Editing a nanobody against an actinomycete ester cyclase

The target was an ester cyclase from Actinomycetes, or possibly one domain of it, with the sequence MSQREQLIRGIYRTMFETGDVTLADRIVTPGFVDHAAPPAPVPAGPDQLRAVVTYLHSVLTDIRYEIEDVLHDGDRLAYRTTMSATQTGELFGFPPNGRGFCTTQIHIVRFDGDRIAEHWACRDDLGALRQLGHIA

The binder was a nanobody, which began as QVQLQESGGGLVQAGGSLRLSCAASGSDFIFSSMGWYRQAPGKLRELVAAIVSKRPPNYADSVKGRFTISRDNAKNTVYLQMNSLKAEDTAVYYCNAQLVTRREVYDYWGQGTQVTVSS

Predicted complex (target, then binder):
């Protein structure tokens, strides 16, 4: 298992699952760009990562990630995750209803040295909304 | 095998009160959430109230201030105290419990208990 793969697995365990964003400056570059975030006034850099993690914990509890596949190509990692959580706040405009979901996400990151410089993702948000009972 | 059993439904006059109970059997684990849904004839099943572990209860707007949900983890039981009942509260009330694991959502439902509110 590569050092970069170990770093990715650690980020999910120590930041996304916990909500602890204190290490964001050590994980991503000062110019970090999250292409998967909605357009927002958050400048490039670690604050984009902090904002996503903080938002997730404001609307979800028991956030868990399993890393399934990891593919390497130069400075890029592509990985598939299984994400599970229970809704506790307003999500995509829908009020919480005490239900949870378990869905697939695919991510690509580009490393600059030992830090992440860019992130892309495709998330099965429609599947999550269906499992939560908000849409058909 | 997990089974949910509702009790406490019945006929009540508008303005009255009922207390629903739902006991889970066949498991040793604490569910991620427990709650109550209701379905009136010709309508979709809708949330009434739910408790997610370690979080304040969540209520439908139509029942806020009148209904109170509570949970006893030692007994694997969820309760719904229904006060100031209205004709619009007439429905079958279903108990729900969920277990959210790292790879699956397990969703359990009771058989339902009828609540009828007469004018």
């Amino acid at each position: 298992m590569s050092q970069r793969e170990q770093l990715i697995r650690g980020i999910y365990r120590t930041m996304f699952e916990t909500g602890d964003v204190t290490l964001a400056d050590r994980i991503v570059t000062p110019g970090f760009v999250d292409h998967a975030a909605p357009p927002a006034p958050v400048p490039a850099g670690p604050d984009q990562l902090r904002a996503v993690v903080t938002y997730l914990h404001s609307v979800l509890t028991d956030i868990r990630y399993e890393i399934e596949d990891v593919l390497h190509d130069g400075d890029r990692l592509a990985y598939r995750t299984t994400m599970s959580a229970t809704q506790t706040g307003e999500l995509f405009g829908f009020p919480p209803n005490g239900r949870g979901f378990c869905t697939t996400q695919i991510h690509i990151v580009r490393f600059d040295g030992d830090r992440i410089a860019e992130h892309w993702a495709c998330r099965d948000d429609l599947g999550a909304l269906r499992q939560l009972g908000h849409i058909a | 095998q997990v089974q949910l059993q509702e009790s406490g439904g019945g006929l009540v006059q508008a303005g009255g009160s009922l207390r629903l109970s739902c006991a889970a059997s066949g498991s040793d684990f604490i569910f991620s959430s427990m709650g109550w849904y209701r379905q009136a004839p010709g309508k979709l099943r809708e949330l009434v109230a739910a408790i997610v572990s370690k979080r304040p209860p969540n209520y439908a707007d139509s029942v806020k201030g009148r209904f109170t949900i509570s949970r006893d983890n030692a007994k694997n039981t969820v309760y719904l105290q229904m006060n100031s009942l209205k004709a619009e509260d007439t429905a079958v009330y279903y108990c729900n419990a969920q277990l959210v694991t790292r790879r699956e959502v397990y969703d359990y439902w009771g058989q339902g208990t009828q609540v009828t509110v007469s004018s």

Its site included strands bearing the target's Arg64, Glu66, Glu68 and Gly98 to Cys102, loops bearing Thr88, Pro96 and Asn97, and Glu17 on a helix. Residues were numbered sequentially along each chain, not by an antibody scheme. Every structure and every effect of an edit was inferred by computation, not measured. Each variant was built on, and compared with, the best design so far, called the template.

With glutamine in place of the binder's Arg102, affinity probably sank far below the template's. This CDR3 arginine had formed salt bridges with the target's Glu17 and Glu66, lain against Arg64 and hydrogen-bonded to the backbone of Tyr65. The variant could not be placed reliably. Glutamine is shorter and neutral, so this early interface may have depended on the charge pairing.

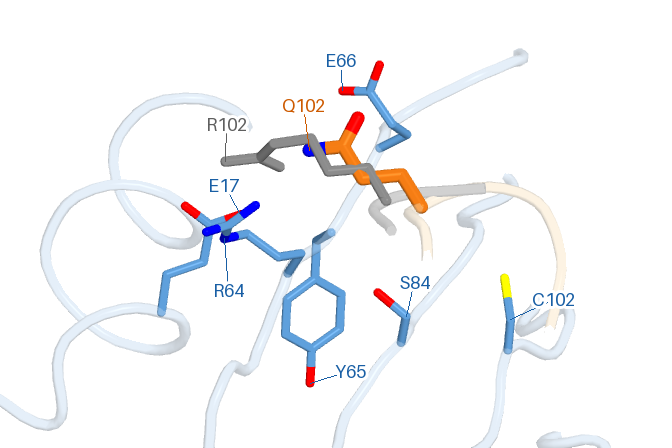
Glutamine (orange) in place of the binder's Arg102 (gray), with target residues including Glu17, Arg64 and Glu66 in blue. The close-ups each come from a single predicted structure, whose polar contacts are dashed; the discussion ignores those that don't recur across predictions.

When aspartate replaced Asn58 and asparagine replaced Asp107, binding was likely to be much poorer, and the binding position became uncertain. Asn58, in CDR2, had hydrogen-bonded to the backbone of the target's Pro96, while Asp107, in CDR3, had paired with the target's Arg99. Aspartate lacks asparagine's hydrogen-bond donor, and asparagine lacks aspartate's charge, so either edit could have been responsible.

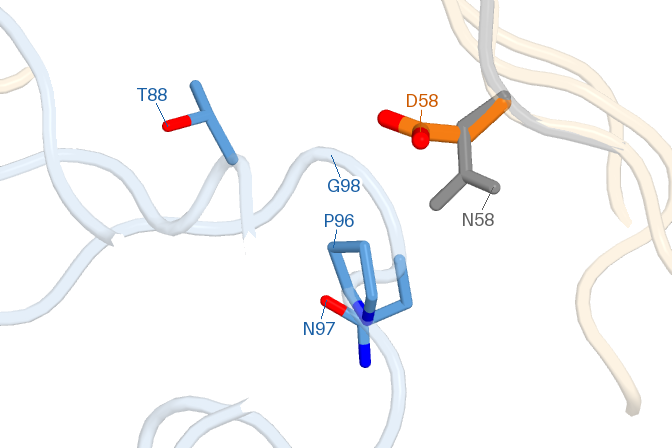
Aspartate in place of Asn58, overlaid on the template's pose near the target's Pro96 and Asn97.

The form with serine in place of Asn96 and glutamate in place of Arg102, both in CDR3, was predicted to perform far worse and had no dependable placement. Asn96 had only grazed the target's Arg99. Repulsion between the new glutamate and the target's Glu17 and Glu66 was a plausible cause, although the edits were not separated.

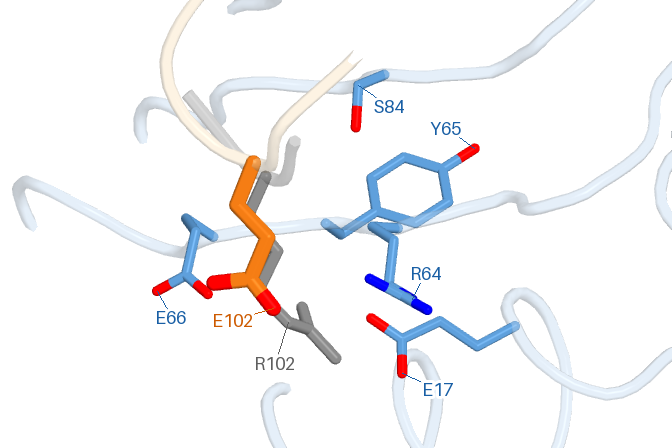
Glutamate in place of Arg102, with the target's Glu17, Arg64 and Glu66.

With glycine in place of Ser33, in CDR1, affinity probably fell steeply, and no clear binding arrangement emerged. Serine had hydrogen-bonded to the backbone of the target's Gly98. Glycine has no side chain to offer such a bond, and may also have loosened the loop.

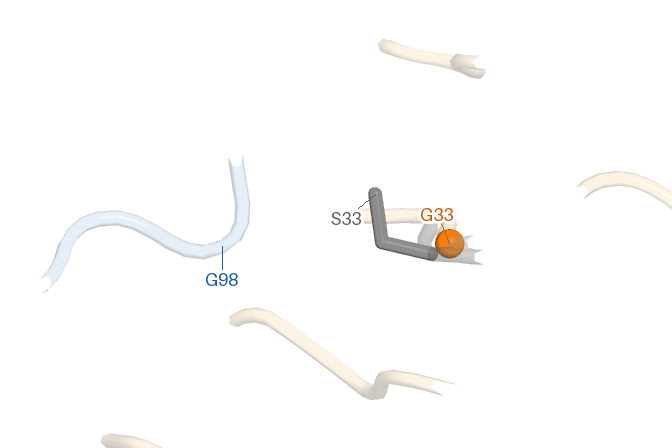
Glycine in place of Ser33, with the target's Gly98.

When proline replaced Val105, binding was likely to be far weaker, and the complex was poorly defined. This CDR3 valine had rested against the target's Phe101 and Cys102. Proline restricts the backbone and removes its amide hydrogen, so it may have distorted the loop.

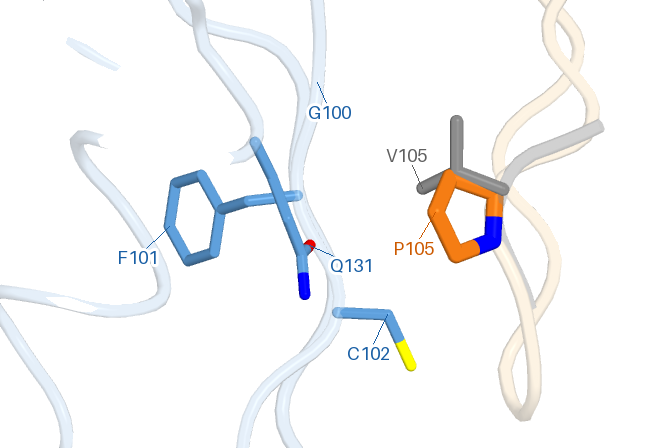
Proline in place of Val105, with the target's Phe101 and Cys102.

The form with threonine in place of Val52 and serine in place of Asn58 was predicted to perform much worse, with an uncertain placement. Val52, in CDR2, had nestled against the target's Thr86, Thr88 and Gly98. Threonine would put a hydroxyl into that contact, while the shorter serine might not reach the target's Pro96. Their effects could not be told apart.

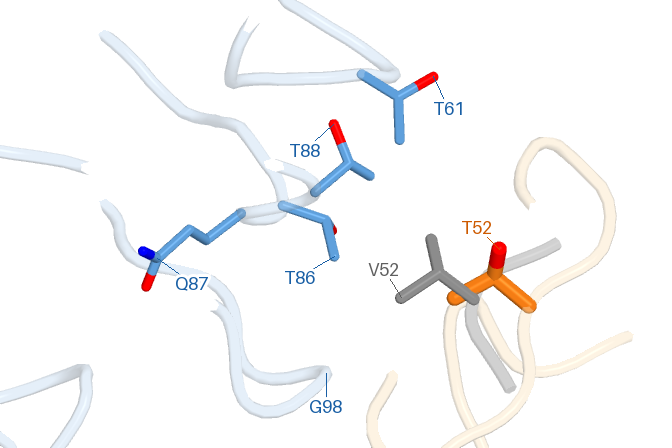
Threonine in place of Val52, overlaid on the template's pose near the target's Thr86, Thr88 and Gly98.

With serine in place of Val100 and aspartate in place of Arg102, affinity probably dropped well below the template's, and no trustworthy complex resulted. The CDR3 valine had covered the target's Gly100. Serine offers less nonpolar surface there, and aspartate would face the target's glutamates with a like charge. Either could have done harm.

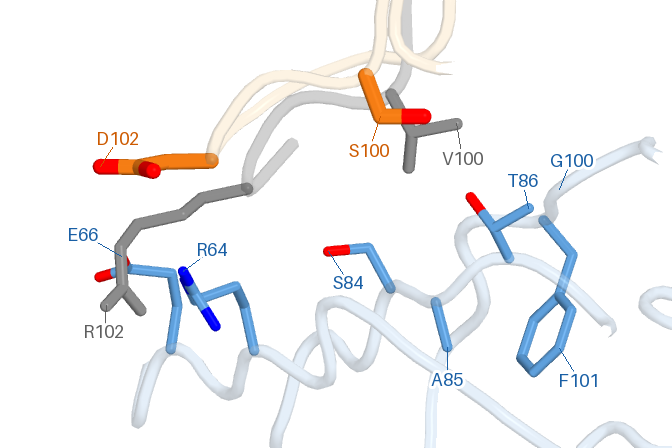
Aspartate in place of Arg102 and serine in place of Val100, overlaid on the template's pose near the target's Arg64, Glu66 and Gly100.

When threonine replaced Pro57, in CDR2, binding was likely to be better, and this variant became the template. Proline had made no lasting contact, and threonine only brushed the target's Pro96 and Gly98. Meanwhile, the binder's Val52 lost contact with Gly98, and its Arg55 with Thr88. These contacts did not explain the gain, which may have come from a freer backbone.

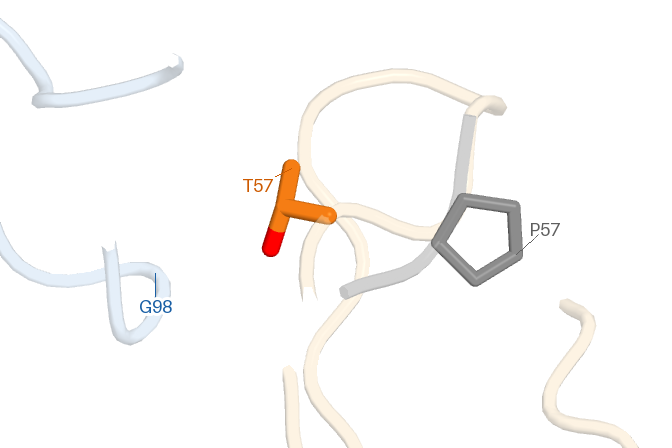
Threonine in place of Pro57, with the target's Gly98.

The form with aspartate in place of Ser32 and serine in place of Asn58 was predicted to perform far worse and could not be positioned with confidence. Ser32, in CDR1, had lightly met the target's Thr86, and Asn58 had still bonded to the target's Pro96 backbone. An unpaired charge or a lost hydrogen bond could each have been costly.

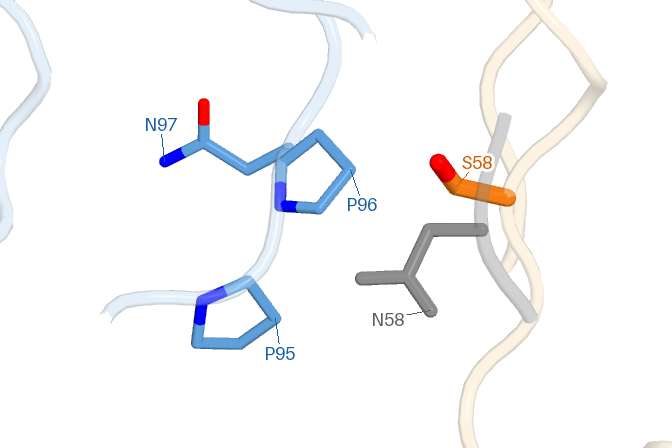
Serine in place of Asn58, overlaid on the template's pose near the target's Pro95, Pro96 and Asn97.

With tryptophan in place of Ala50 and isoleucine in place of Pro56, both in CDR2, affinity probably rose far above the template's. Alanine had scarcely reached the target's Asn97 and Gly98. Tryptophan spread across both, along with Thr88 and Pro96, and hydrogen-bonded to the Pro96 backbone. Isoleucine leaned on Thr88, where proline had made no regular contact. The binder's Tyr37 and Asn96 gained hydrogen bonds to the target's Arg99, while its Asn58 lost the bond to Pro96 and its Ser33 fitted less closely against Gly98. The larger side chains apparently filled unused space, though neither could be credited alone. Both edits were carried forward.

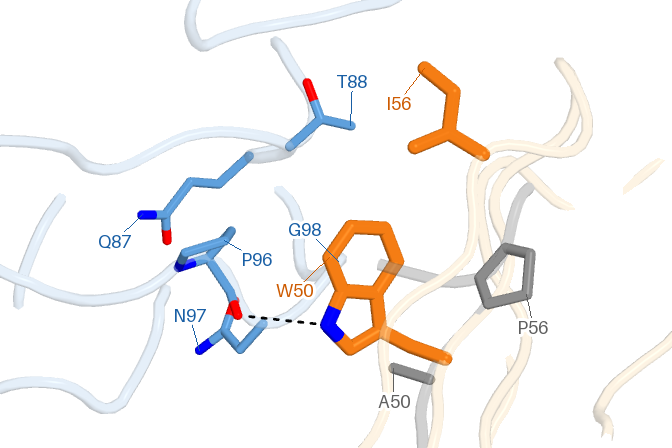
Tryptophan in place of Ala50 and isoleucine in place of Pro56, with the target's Thr88, Pro96, Asn97 and Gly98.

When lysine replaced Ser53 and glycine replaced Arg55, binding was likely to be better, and this pair also entered the template. Neither old CDR2 residue had held a steady contact, nor did the glycine. Lysine just reached the target's Asp62, and the binder's Arg103 no longer lay against Glu66. Attraction to Asp62 or an easier turn at glycine might have helped, but the contacts gave little explanation.

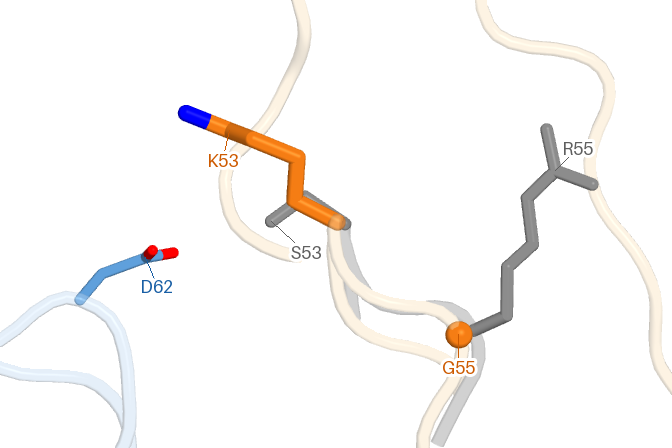
Lysine in place of Ser53 and glycine in place of Arg55, with the target's Asp62.

The form with lysine in place of Arg103, in CDR3, was predicted to perform on a par with the template and was not kept. Arginine had formed a salt bridge with the target's Glu68, whereas lysine merely skimmed Cys102. That bridge seemed dispensable, at least while the positive charge remained.

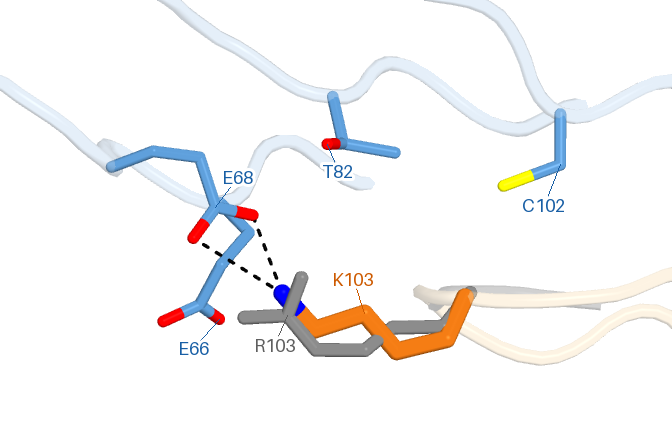
Lysine in place of Arg103, with the target's Glu66, Glu68 and Cys102.

With asparagine in place of Ser33, affinity probably stayed level, and the template was retained. Asparagine preserved the hydrogen bond to the target's Gly98 backbone and also rested against that residue. At the target's Thr61, the binder's Lys54 gained a hydrogen bond as its Val52 lost contact. Together with the glycine result, this suggested that position 33 needed a hydrogen-bonding side chain.

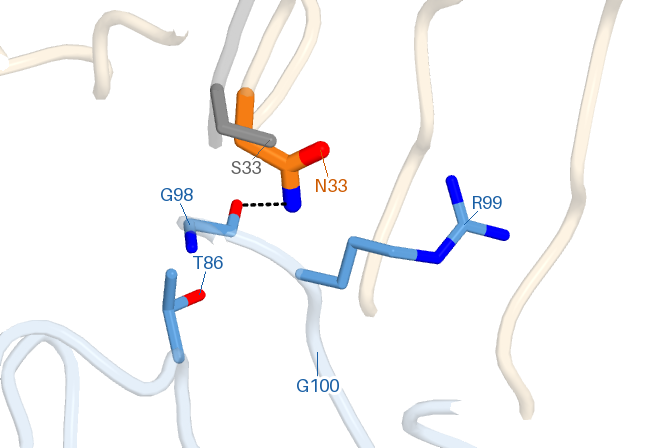
Asparagine in place of Ser33, with the target's Thr86 and Gly98.

When alanine replaced Asn58 and glutamine replaced Arg102, binding was likely to be comparable, and the template again stood. Asn58 had by then only grazed the target's Pro96, and alanine made no stable contact. Glutamine gave up arginine's salt bridges and its bond to the target's Tyr65, but stayed against Arg64 and Glu66 and hydrogen-bonded to Ser84. The binder's Lys53 also formed a salt bridge with Asp62. The same glutamine had been very damaging earlier, so the remodelled CDR2 may have made the arginine less necessary.

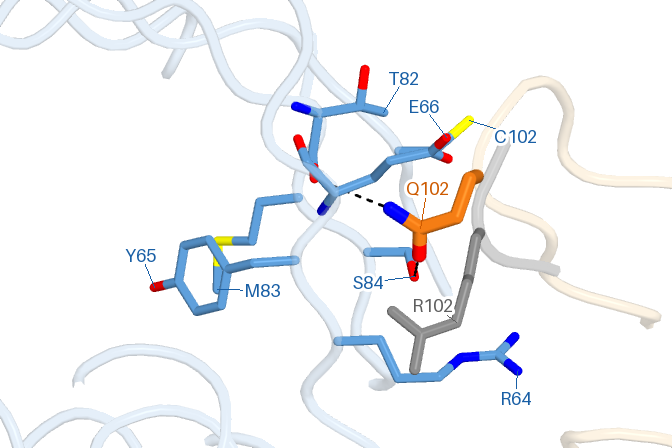
Glutamine in place of Arg102, with the target's Arg64, Glu66 and Ser84.

The form with serine in place of both Gln98 and Val105, in CDR3, was predicted to perform far worse. Ser98 kept glutamine's hydrogen bond to the target's Gly100 backbone but lost its contact with Arg99. Ser105 still met the target's Phe101, and added a contact with Cys102 and a bond to Gly100. The binder's Arg103 gained a salt bridge to Glu66, but its Arg102 approached the target's like-charged Arg13, its Tyr37 lost the bond to Arg99, and its Val52 left Thr61 and Thr88. The smaller side chains perhaps let the interface shift, outweighing the new polar contacts.

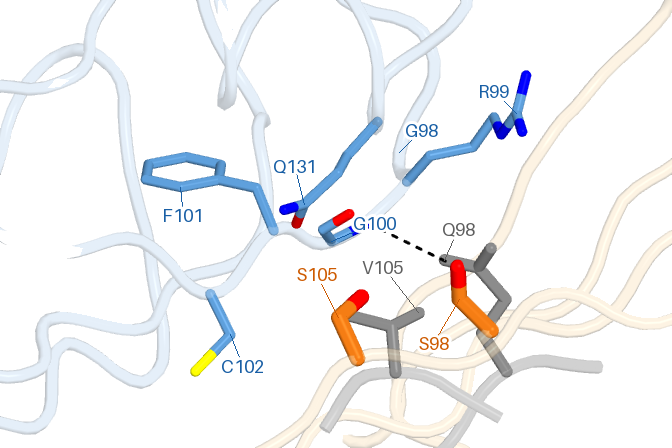
Serine in place of both Gln98 and Val105, with the target's Arg99, Gly100, Phe101 and Cys102.

The best design overall therefore carried Trp50, Lys53, Gly55, Ile56 and Thr57. It had a confidently modelled interface and was predicted to bind far better than the starting nanobody. Its sequence was QVQLQESGGGLVQAGGSLRLSCAASGSDFIFSSMGWYRQAPGKLRELVAWIVKKGITNYADSVKGRFTISRDNAKNTVYLQMNSLKAEDTAVYYCNAQLVTRREVYDYWGQGTQVTVSS

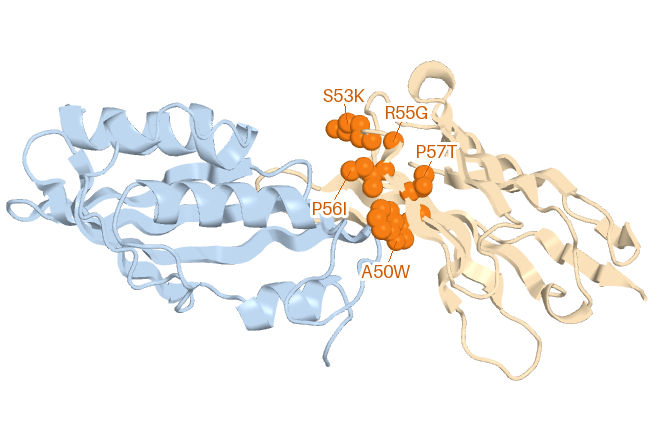
The final complex, with the target in pale blue, the binder in pale orange and the side chains that differ from the start as orange spheres.

For this target, the predictions favored broad, largely nonpolar coverage of Thr88 and Pro96 to Gly98, supplied by the binder's Trp50, Val52 and Ile56, with threonine preferred to proline at 57. They favored serine or asparagine at binder position 33 to bond with the target's Gly98 backbone. The best design surrounded the target's Arg99 with Tyr37, Asn96, Gln98 and Asp107, and set Val100 and Val105 against the target's Gly100 and Phe101. Arginine at binder position 102 suited the target's Glu17 and Glu66, although glutamine was tolerated alongside Ala58 in the improved template, and either arginine or lysine served at 103. The predictions argued against glycine at 33, proline at 105 and shrinking both 98 and 105 to serine. Acidic residues at 102 also looked unfavorable, though they were tried only with other edits.